# Fitting an antibody to a heavy metal transporter

This site on a heavy metal transporter from Bacillota poses a problem of mixed chemistry. Acidic side chains, lysines and small hydrophobic patches lie close together, so a binder must cover the greasy spots without burying an unpaired charge.

Target sequence: MKKTLKLTGFDCGACAAKAERAIRKIDGVQNASINLFTERLSIEYEGDAERILHAAAAACKKIESDAVLHIV

Starting antibody Fv: VH: EVQLLESGPELVRLGASVKVSCKASGYTFTRHKMYWVKQSHGKSLEWIGYIIPFVSATSYNQKFKGKATLTVDKSSSTAFMHLNSLTSEDSAVYYCARYRVRRKGKPGKSYWGQGTSVTVSS VL: DIVMTQAAPSVPVTPGESVSISCRSSKSVTALFGDTLLYWFLQRPGQSPQLLIYRASNRASGVPDRFSGSGSGTAFTLRISKVEAEDVGVYYCMQDVVEPYTFGGGTKLDVK

This is the structural model for those sequences.
Amino acid sequence: MKKTLKLTGFDCGACAAKAERAIRKIDGVQNASINLFTERLSIEYEGDAERILHAAAAACKKIESDAVLHIV
Amino acid sequence: EVQLLESGPELVRLGASVKVSCKASGYTFTRHKMYWVKQSHGKSLEWIGYIIPFVSATSYNQKFKGKATLTVDKSSSTAFMHLNSLTSEDSAVYYCARYRVRRKGKPGKSYWGQGTSVTVSS
Amino acid sequence: DIVMTQAAPSVPVTPGESVSISCRSSKSVTALFGDTLLYWFLQRPGQSPQLLIYRASNRASGVPDRFSGSGSGTAFTLRISKVEAEDVGVYYCMQDVVEPYTFGGGTKLDVK
């Protein structure tokens, strides 16, 4: 399964890289990438999408409190 | 002193094109999206789209795809909106804007151009 | 598309009174981790819009504390206590949680 969502609130590459690493640690996530310039988060995963996306949003918010993962 | 200065009023013919400029000053142009908003006389505001100046990446309201084209010139810190194939329905005031603010850090405010009146005449 | 509805096109008010302006959305404007991406703008006569409230309840810089926003999900309220003559204009709600971003139809505050 692959989902691409709009992710806003990051303004540095180091923060985005840290978020990618945190998301890859979520159970069921196989890969994650953030394109800071297009404001896209791509997640490859197996399992419950709602649980994984909520965990991904929480991970992003821990790194940048203004981070927002948008509904598509 | 963030400022967005738009180009002046335009009187244009049916079927023609117009290009509205929005010159930004007082901030790092490439660090913020530029939004474009239409306001027809006596009506609400409509989101046209935005551009991410660093990479010139755009997003459009589907209603304006094919009608509006957003570009930037980073060297002059200027955003542009091109409207093609003008009809009477395109007569409106057009704003450029930077409205997203952060909760943390310095208190934020929005910045809007003064508006560009476009009048389409037969 | 998320439709933003401001049921009252105009609200009369006397200076010193309080007023509430309502906005409803056709779908939730809450992002996946609970951020509510609901904005209130004021457009005074002959002027560009200005941001009053972002994320439903946060005042933008320079906005007096007599302006407050509340609400969640699909129902939102802008409250103006002790209205002043300078508060005249049209108030718009807006969401940017889902594209296309959409505005309410506006509510004119008619200060007598």

All structures and outcomes here are computed rather than measured, with each effect judged by comparing predicted interfaces. Antibody residues carry the prefix H: (heavy) or L: (light), target residues carry none, and numbering runs sequentially along each chain. Each variant is built on the best design so far and compared with it, and its mutations are kept only where stated.

## CDR-H3 and CDR-L1 around Lys61

H:Arg103 makes a backbone hydrogen bond to Asp66 and lies near the like charge of Lys61. Should the H:Arg103Thr variant be considered a downgrade from the starting design?

Prediction: Yes, a large downgrade. No reliable binding arrangement emerges, so any benefit of removing the repulsion does not show here.

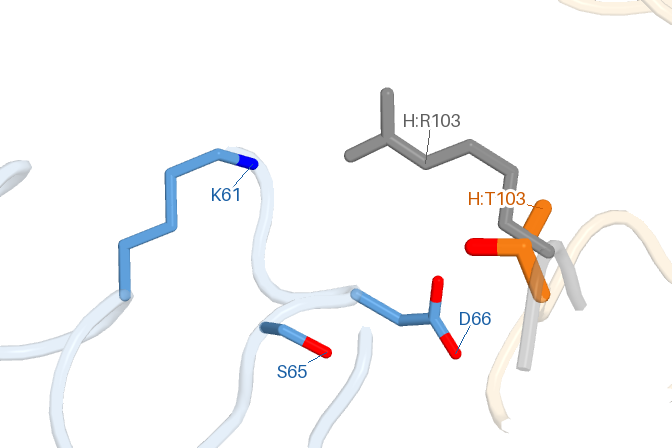
H:Arg103Thr beside Lys61, Ser65 and Asp66, with the old side chain gray, the new one orange and target residues blue. Each close-up shows one of several predicted models, with close polar atoms joined by dashes; a bond that most other predictions lack is treated as absent in the text.

L:Thr30 grazes Ile71, while L:Phe33 rests against the helix at Ala57, Ala58 and Lys61. If the design acquires L:Thr30Trp and L:Phe33Trp, which direction would binding move?

Prediction: Sharply downward, most likely. The antibody's placement becomes uncertain, perhaps because two indole rings are too bulky for this loop.

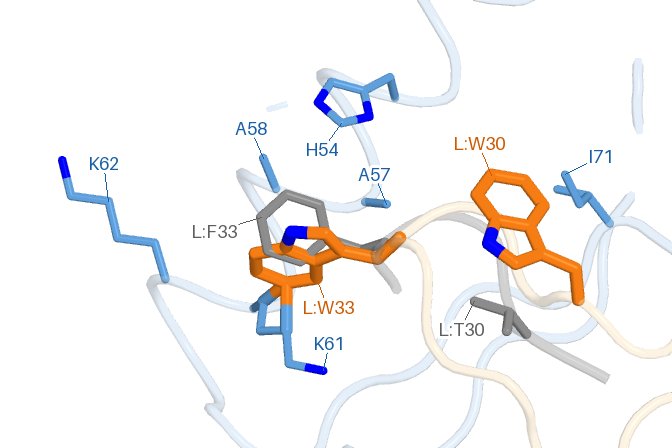
L:Thr30Trp and L:Phe33Trp with Ala57, Ala58, Lys61 and Ile71.

L:Ala31 lightly contacts Val68, Leu69 and Ile71, and L:Asp35 forms a salt bridge with Lys61 while leaning on Val68. Would you expect L:Ala31Leu with L:Asp35Ala to loosen the antibody's hold?

Prediction: Yes, it loosens greatly, leaving no dependable pose. The missing salt bridge, crowding at L:31 or both could be responsible.

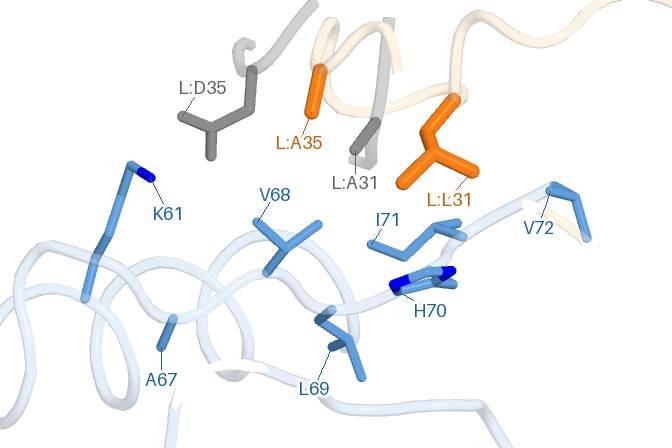
L:Ala31Leu and L:Asp35Ala with Lys61, Val68, Leu69 and Ile71.

L:Ala31Tyr and L:Asp35Leu replace the same alanine near Leu69 and the same partner of Lys61. Does this variant count as a downgrade?

Prediction: Yes, a severe one, with the complex unresolved. Both variants enlarge L:31 and remove the charge at L:35, so the two possible causes cannot be separated.

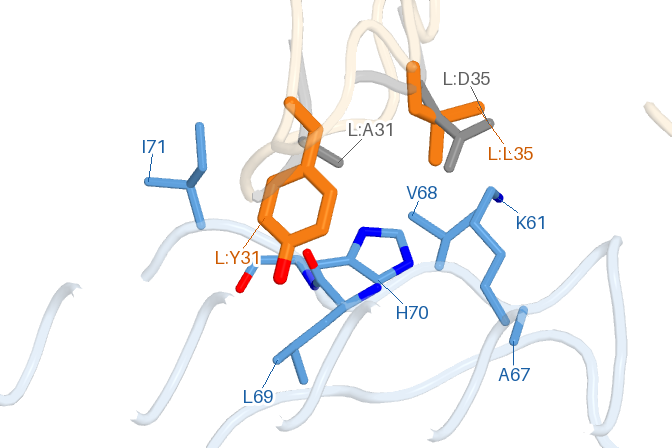
L:Ala31Tyr and L:Asp35Leu near Lys61, Val68, Leu69 and Ile71.

## The hydrophobic patches and the acidic loop

H:Phe54 lies against Phe37, and L:Thr30 sits at the edge of Ile71. With H:Phe54Tyr and L:Thr30Pro, which way would binding go?

Prediction: Far downward, most likely. The new contacts cannot be trusted. Tyrosine adds a hydroxyl at a hydrophobic contact and proline restricts the backbone, and either might do the harm.

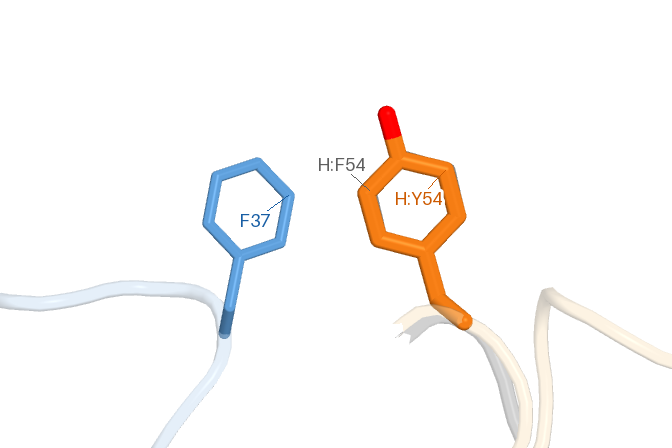
H:Phe54Tyr beside Phe37.

H:Arg102 forms salt bridges with Glu64 and Asp66, whereas H:Lys104 only brushes Asp66. Would H:Arg102Leu with H:Lys104Pro loosen the hold?

Prediction: Yes, substantially, and no clear binding mode remains. Leucine cannot pair with the acids, which is a plausible cause, although proline may also distort CDR-H3.

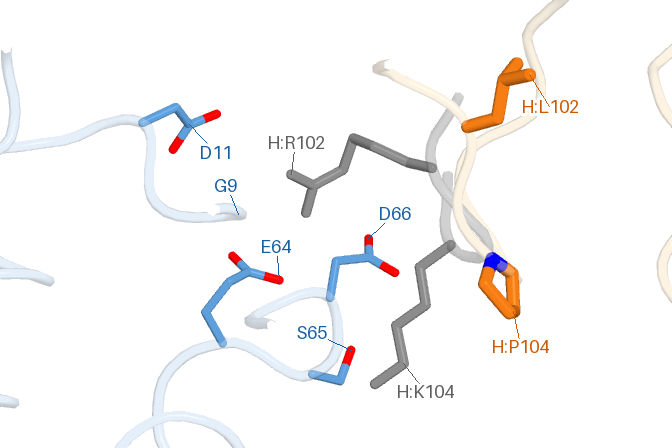
H:Arg102Leu and H:Lys104Pro with Asp11, Glu64, Ser65 and Asp66.

L:Val98 makes a hydrophobic contact with Ile71. Should L:Val98Glu be considered a downgrade?

Prediction: Yes, a downgrade, though milder than the earlier ones. The pose is uncertain, but a carboxylate beside isoleucine would probably lose water without gaining a partner.

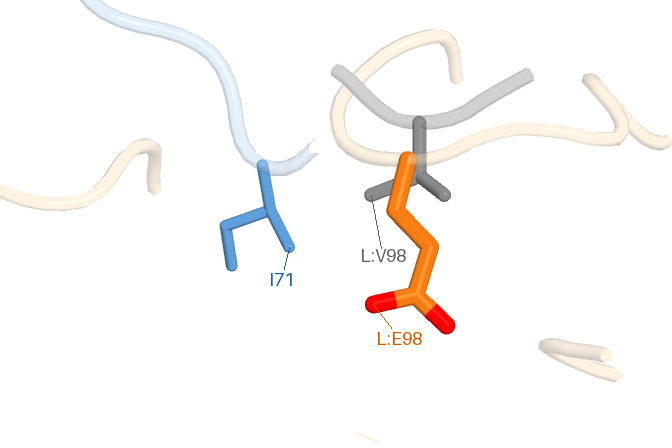
L:Val98Glu beside Ile71.

H:Arg103 still sits near Lys61 and bonds to Asp66, and L:Thr30 still skims Ile71. If the design acquires H:Arg103Thr together with L:Thr30Ser, where would binding move?

Prediction: Strongly upward, most likely. This becomes the best design so far, and both mutations are carried forward. H:Thr103 makes a backbone hydrogen bond to Ser65, while L:Ser30 keeps only a faint contact with Ile71. Elsewhere, H:Tyr50 switches its hydrogen bond from Lys6 to Glu39, H:Phe54 moves from Phe37 to Cys12, and H:Lys33 escapes the like charge of Lys6.

H:Arg103Thr alone fares badly, so the serine matters in this pairing, although it is never tried by itself. The two smaller side chains may let the antibody settle differently, but the local contacts do not explain how.

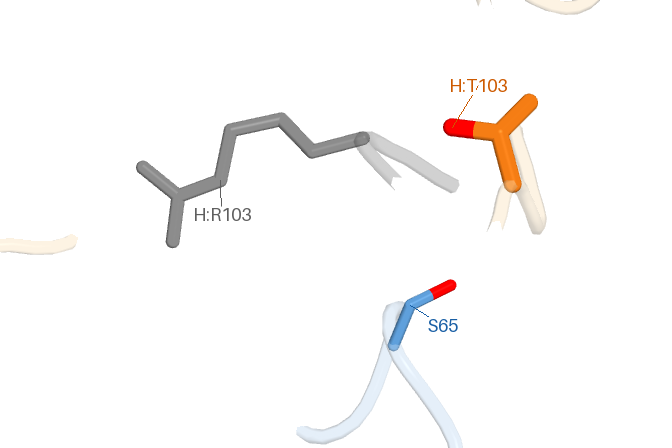
H:Arg103Thr beside Ser65.

H:Arg100 now has a hydrogen bond to Thr8 and a salt bridge with Asp66, and H:Lys104 just reaches Ile63 and Ser65. Would you expect H:Arg100Lys with H:Lys104Arg to loosen the hold?

Prediction: Yes, it loosens greatly, and the antibody has no assured position. Net charge is unchanged, so geometry probably matters. Lysine may fail to reproduce arginine's hydrogen bonds at H:100, though the other mutation could contribute.

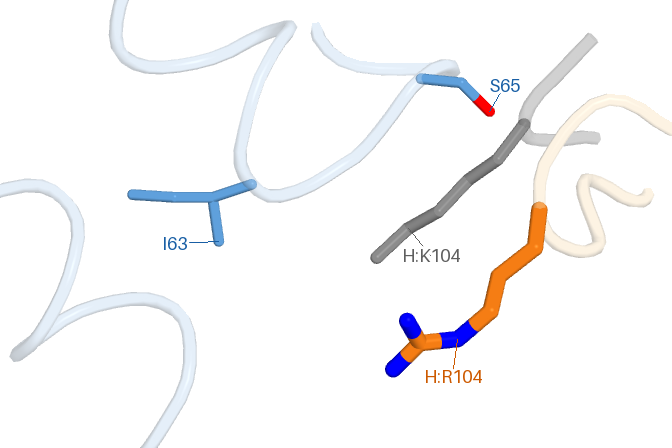
H:Lys104Arg near Ile63 and Ser65.

## CDR-H2 and CDR-L1

H:Ile52 rests against Glu39. Is H:Ile52Glu a downgrade from the best design so far?

Prediction: Yes, a large one. No trustworthy complex forms, plausibly because the new carboxylate repels Glu39 and nearby Asp11.

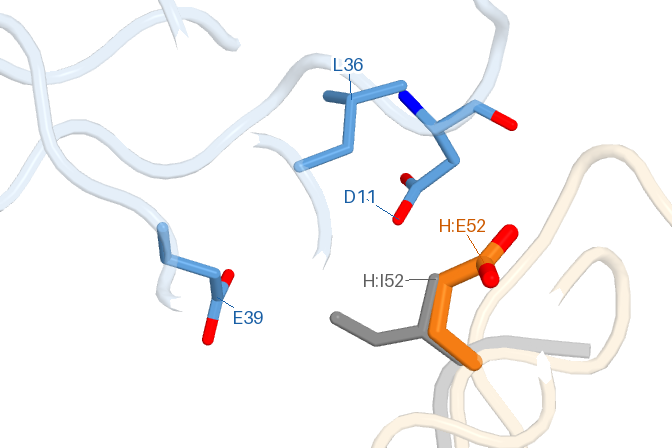
H:Ile52Glu with Asp11, Leu36 and Glu39.

H:Tyr50 lies against Glu39 and hydrogen bonds to it. Supposing the design acquires H:Tyr50Asp, which direction would binding move?

Prediction: Steeply downward, most likely, with the pose in doubt. Aspartate removes the ring and its hydroxyl, and probably turns an attraction to Glu39 into a repulsion.

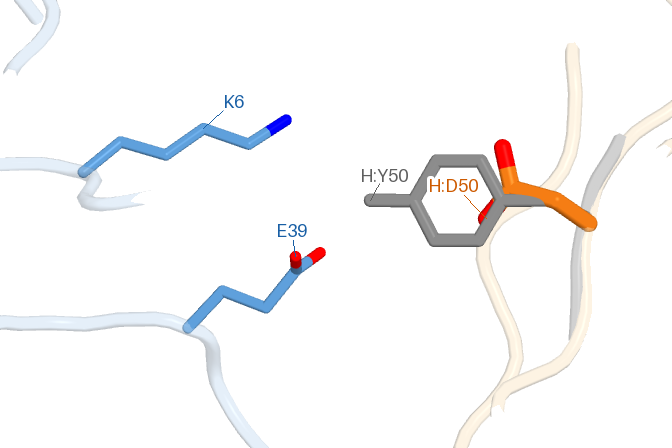
H:Tyr50Asp with Lys6 and Glu39.

L:Thr36 sits in CDR-L1 and has no consistent contact with the target. Would L:Thr36Ile loosen the hold?

Prediction: No, it tightens it, and the mutation is kept. L:Ile36 makes no lasting contact either, but H:Ile52 gains one with Asp11. The effect is presumably indirect, perhaps through loop shape, and the contacts do not settle the cause.

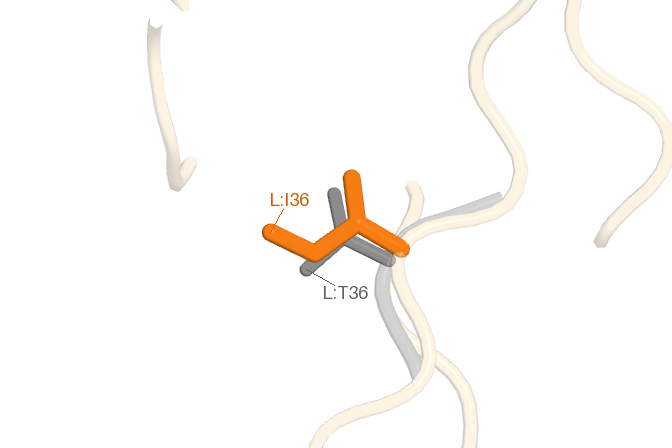
L:Thr36Ile, with no target residue close enough to be drawn.

H:Phe54 now covers Cys12, Gly13 and Leu36, while L:Phe33 meets Leu53, His54 and Ala57. Should H:Phe54Trp with L:Phe33Leu be considered a downgrade?

Prediction: Yes, a large downgrade. H:Trp54 finds no stable contact, and L:Leu33 lies along His54, Ala57, Ala58 and Lys61. H:Thr103 gains hydrogen bonds to Asp66 and L:Leu32 reaches Leu53, but H:Arg31 leaves Cys12, and both H:Lys33 and H:Ile52 lose Asp11. This suggests that the heavy chain lifts away from that loop, though neither mutation can be blamed alone.

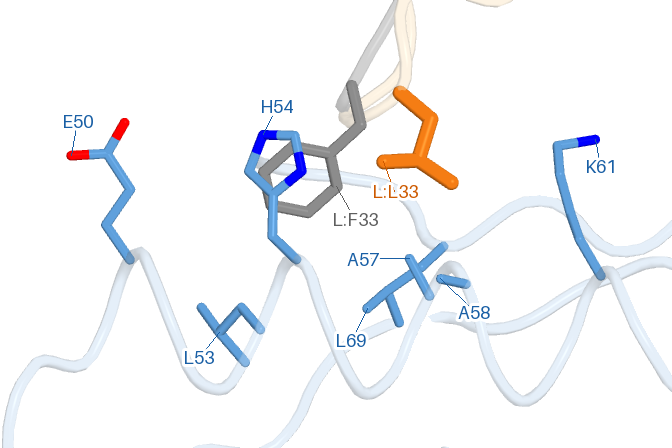
L:Phe33Leu with Leu53, His54, Ala57, Ala58 and Lys61.

H:Ile52 touches both Asp11 and Glu39. With H:Ile52Met, which way would binding go?

Prediction: Far downward, most likely, with no convincing placement. Since neutral methionine fails as glutamate does, the position may need isoleucine's compact, branched shape.

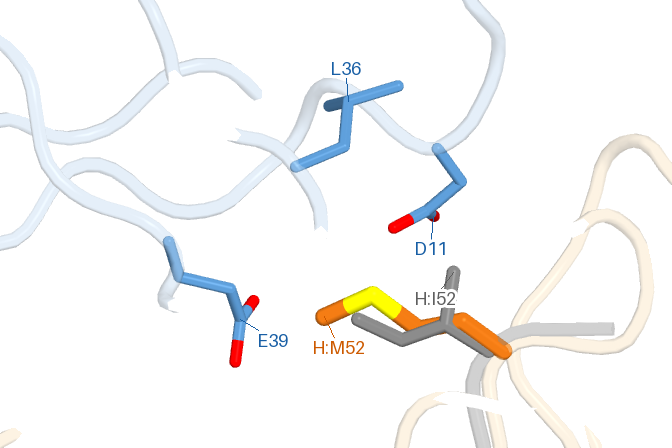
H:Ile52Met with Asp11, Leu36 and Glu39.

## Phe37 and the stretch from Asp66 to His70

H:Ala57 sits against Phe37, and L:Val97 makes a backbone hydrogen bond to His70. Would you expect H:Ala57Ser with L:Val97Phe to loosen the hold?

Prediction: Yes, considerably. L:Phe97 keeps the bond and adds packing against His70, but H:Ser57 has no regular contact and the antibody shifts. H:Ile52 and H:Phe54 move onto Phe37, H:Tyr50 loses its bond to Glu39, and H:Lys33 gives up Asp11 and approaches Lys6 again. This partial return to the starting contacts may explain the loss, and either mutation could drive it.

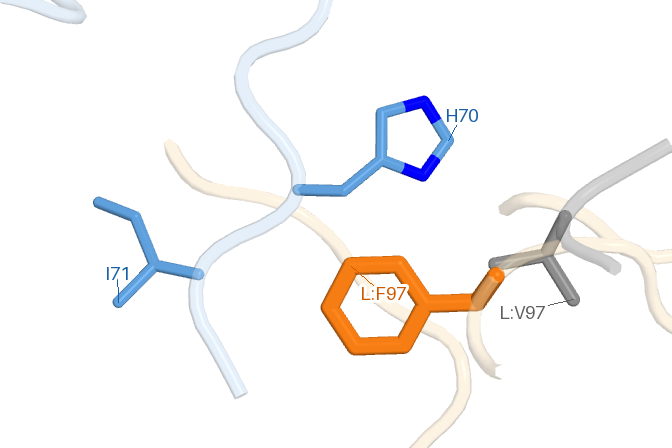
L:Val97Phe beside His70 and Ile71.

L:Leu37 presses against Val68. Does L:Leu37Asp count as a downgrade?

Prediction: Yes, a severe one, and the bound arrangement is unclear. Aspartate probably spoils a hydrophobic contact and leaves a charge where water has poor access.

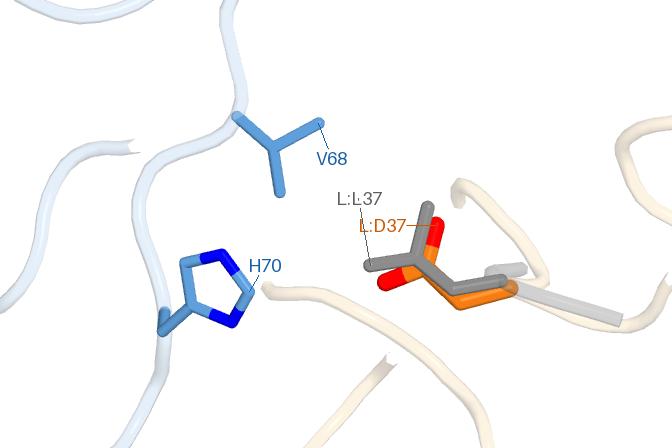
L:Leu37Asp with Val68 and His70.

L:Arg55 lies near the like charge of Lys61, forms a salt bridge with Asp66 and hydrogen bonds to that residue's backbone. If the design acquires L:Arg55Met, which direction would binding move?

Prediction: Sharply downward, most likely, without a reliable pose. Losing both links to Asp66 seems to outweigh any relief from Lys61.

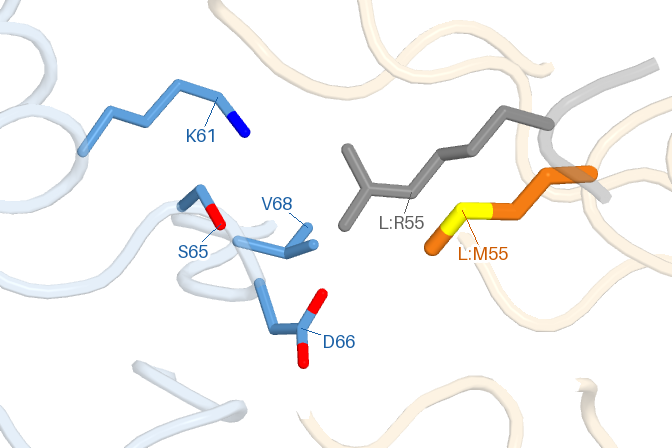
L:Arg55Met with Lys61, Ser65, Asp66 and Val68.

## The whole interface

The best design overall carries H:Arg103Thr, L:Thr30Ser and L:Thr36Ile, and it is predicted to bind far better than the start.

Final sequence: VH: EVQLLESGPELVRLGASVKVSCKASGYTFTRHKMYWVKQSHGKSLEWIGYIIPFVSATSYNQKFKGKATLTVDKSSSTAFMHLNSLTSEDSAVYYCARYRVRTKGKPGKSYWGQGTSVTVSS VL: DIVMTQAAPSVPVTPGESVSISCRSSKSVSALFGDILLYWFLQRPGQSPQLLIYRASNRASGVPDRFSGSGSGTAFTLRISKVEAEDVGVYYCMQDVVEPYTFGGGTKLDVK

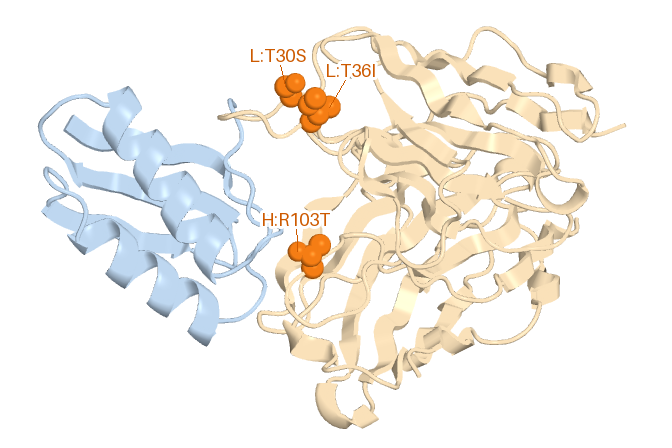
The final complex, with the target pale blue, the antibody pale orange and side chains that differ from the start as orange spheres.

The predictions favor positive side chains facing the target's acids: H:Arg100 and L:Arg55 at Asp66, H:Arg102 at Asp11 and Glu64, and H:Lys33 at Asp11 and Glu39. L:Asp35 and L:Glu99 pair with Lys61 and Lys6 in turn. Of these, only L:Arg55 is tested by a single mutation.

Around the charges, they favor closely fitted, uncharged side chains. Single mutations support H:Tyr50 and H:Ile52 at Glu39 and L:Leu37 at Val68, and they prefer valine to glutamate at L:98. Paired mutations suggest keeping phenylalanine at H:54 and L:33, and alanine at H:57 and L:31. Backbone hydrogen bonds join L:Leu32 to Leu69 and L:Val97 to His70.

The modelled gains come from threonine at H:103 combined with serine at L:30, and from isoleucine at L:36, just outside the contact surface. The predictions weigh against adding acids beside Glu39 or the hydrophobic patches, enlarging residues that already fit, and removing the arginines that hold Asp66.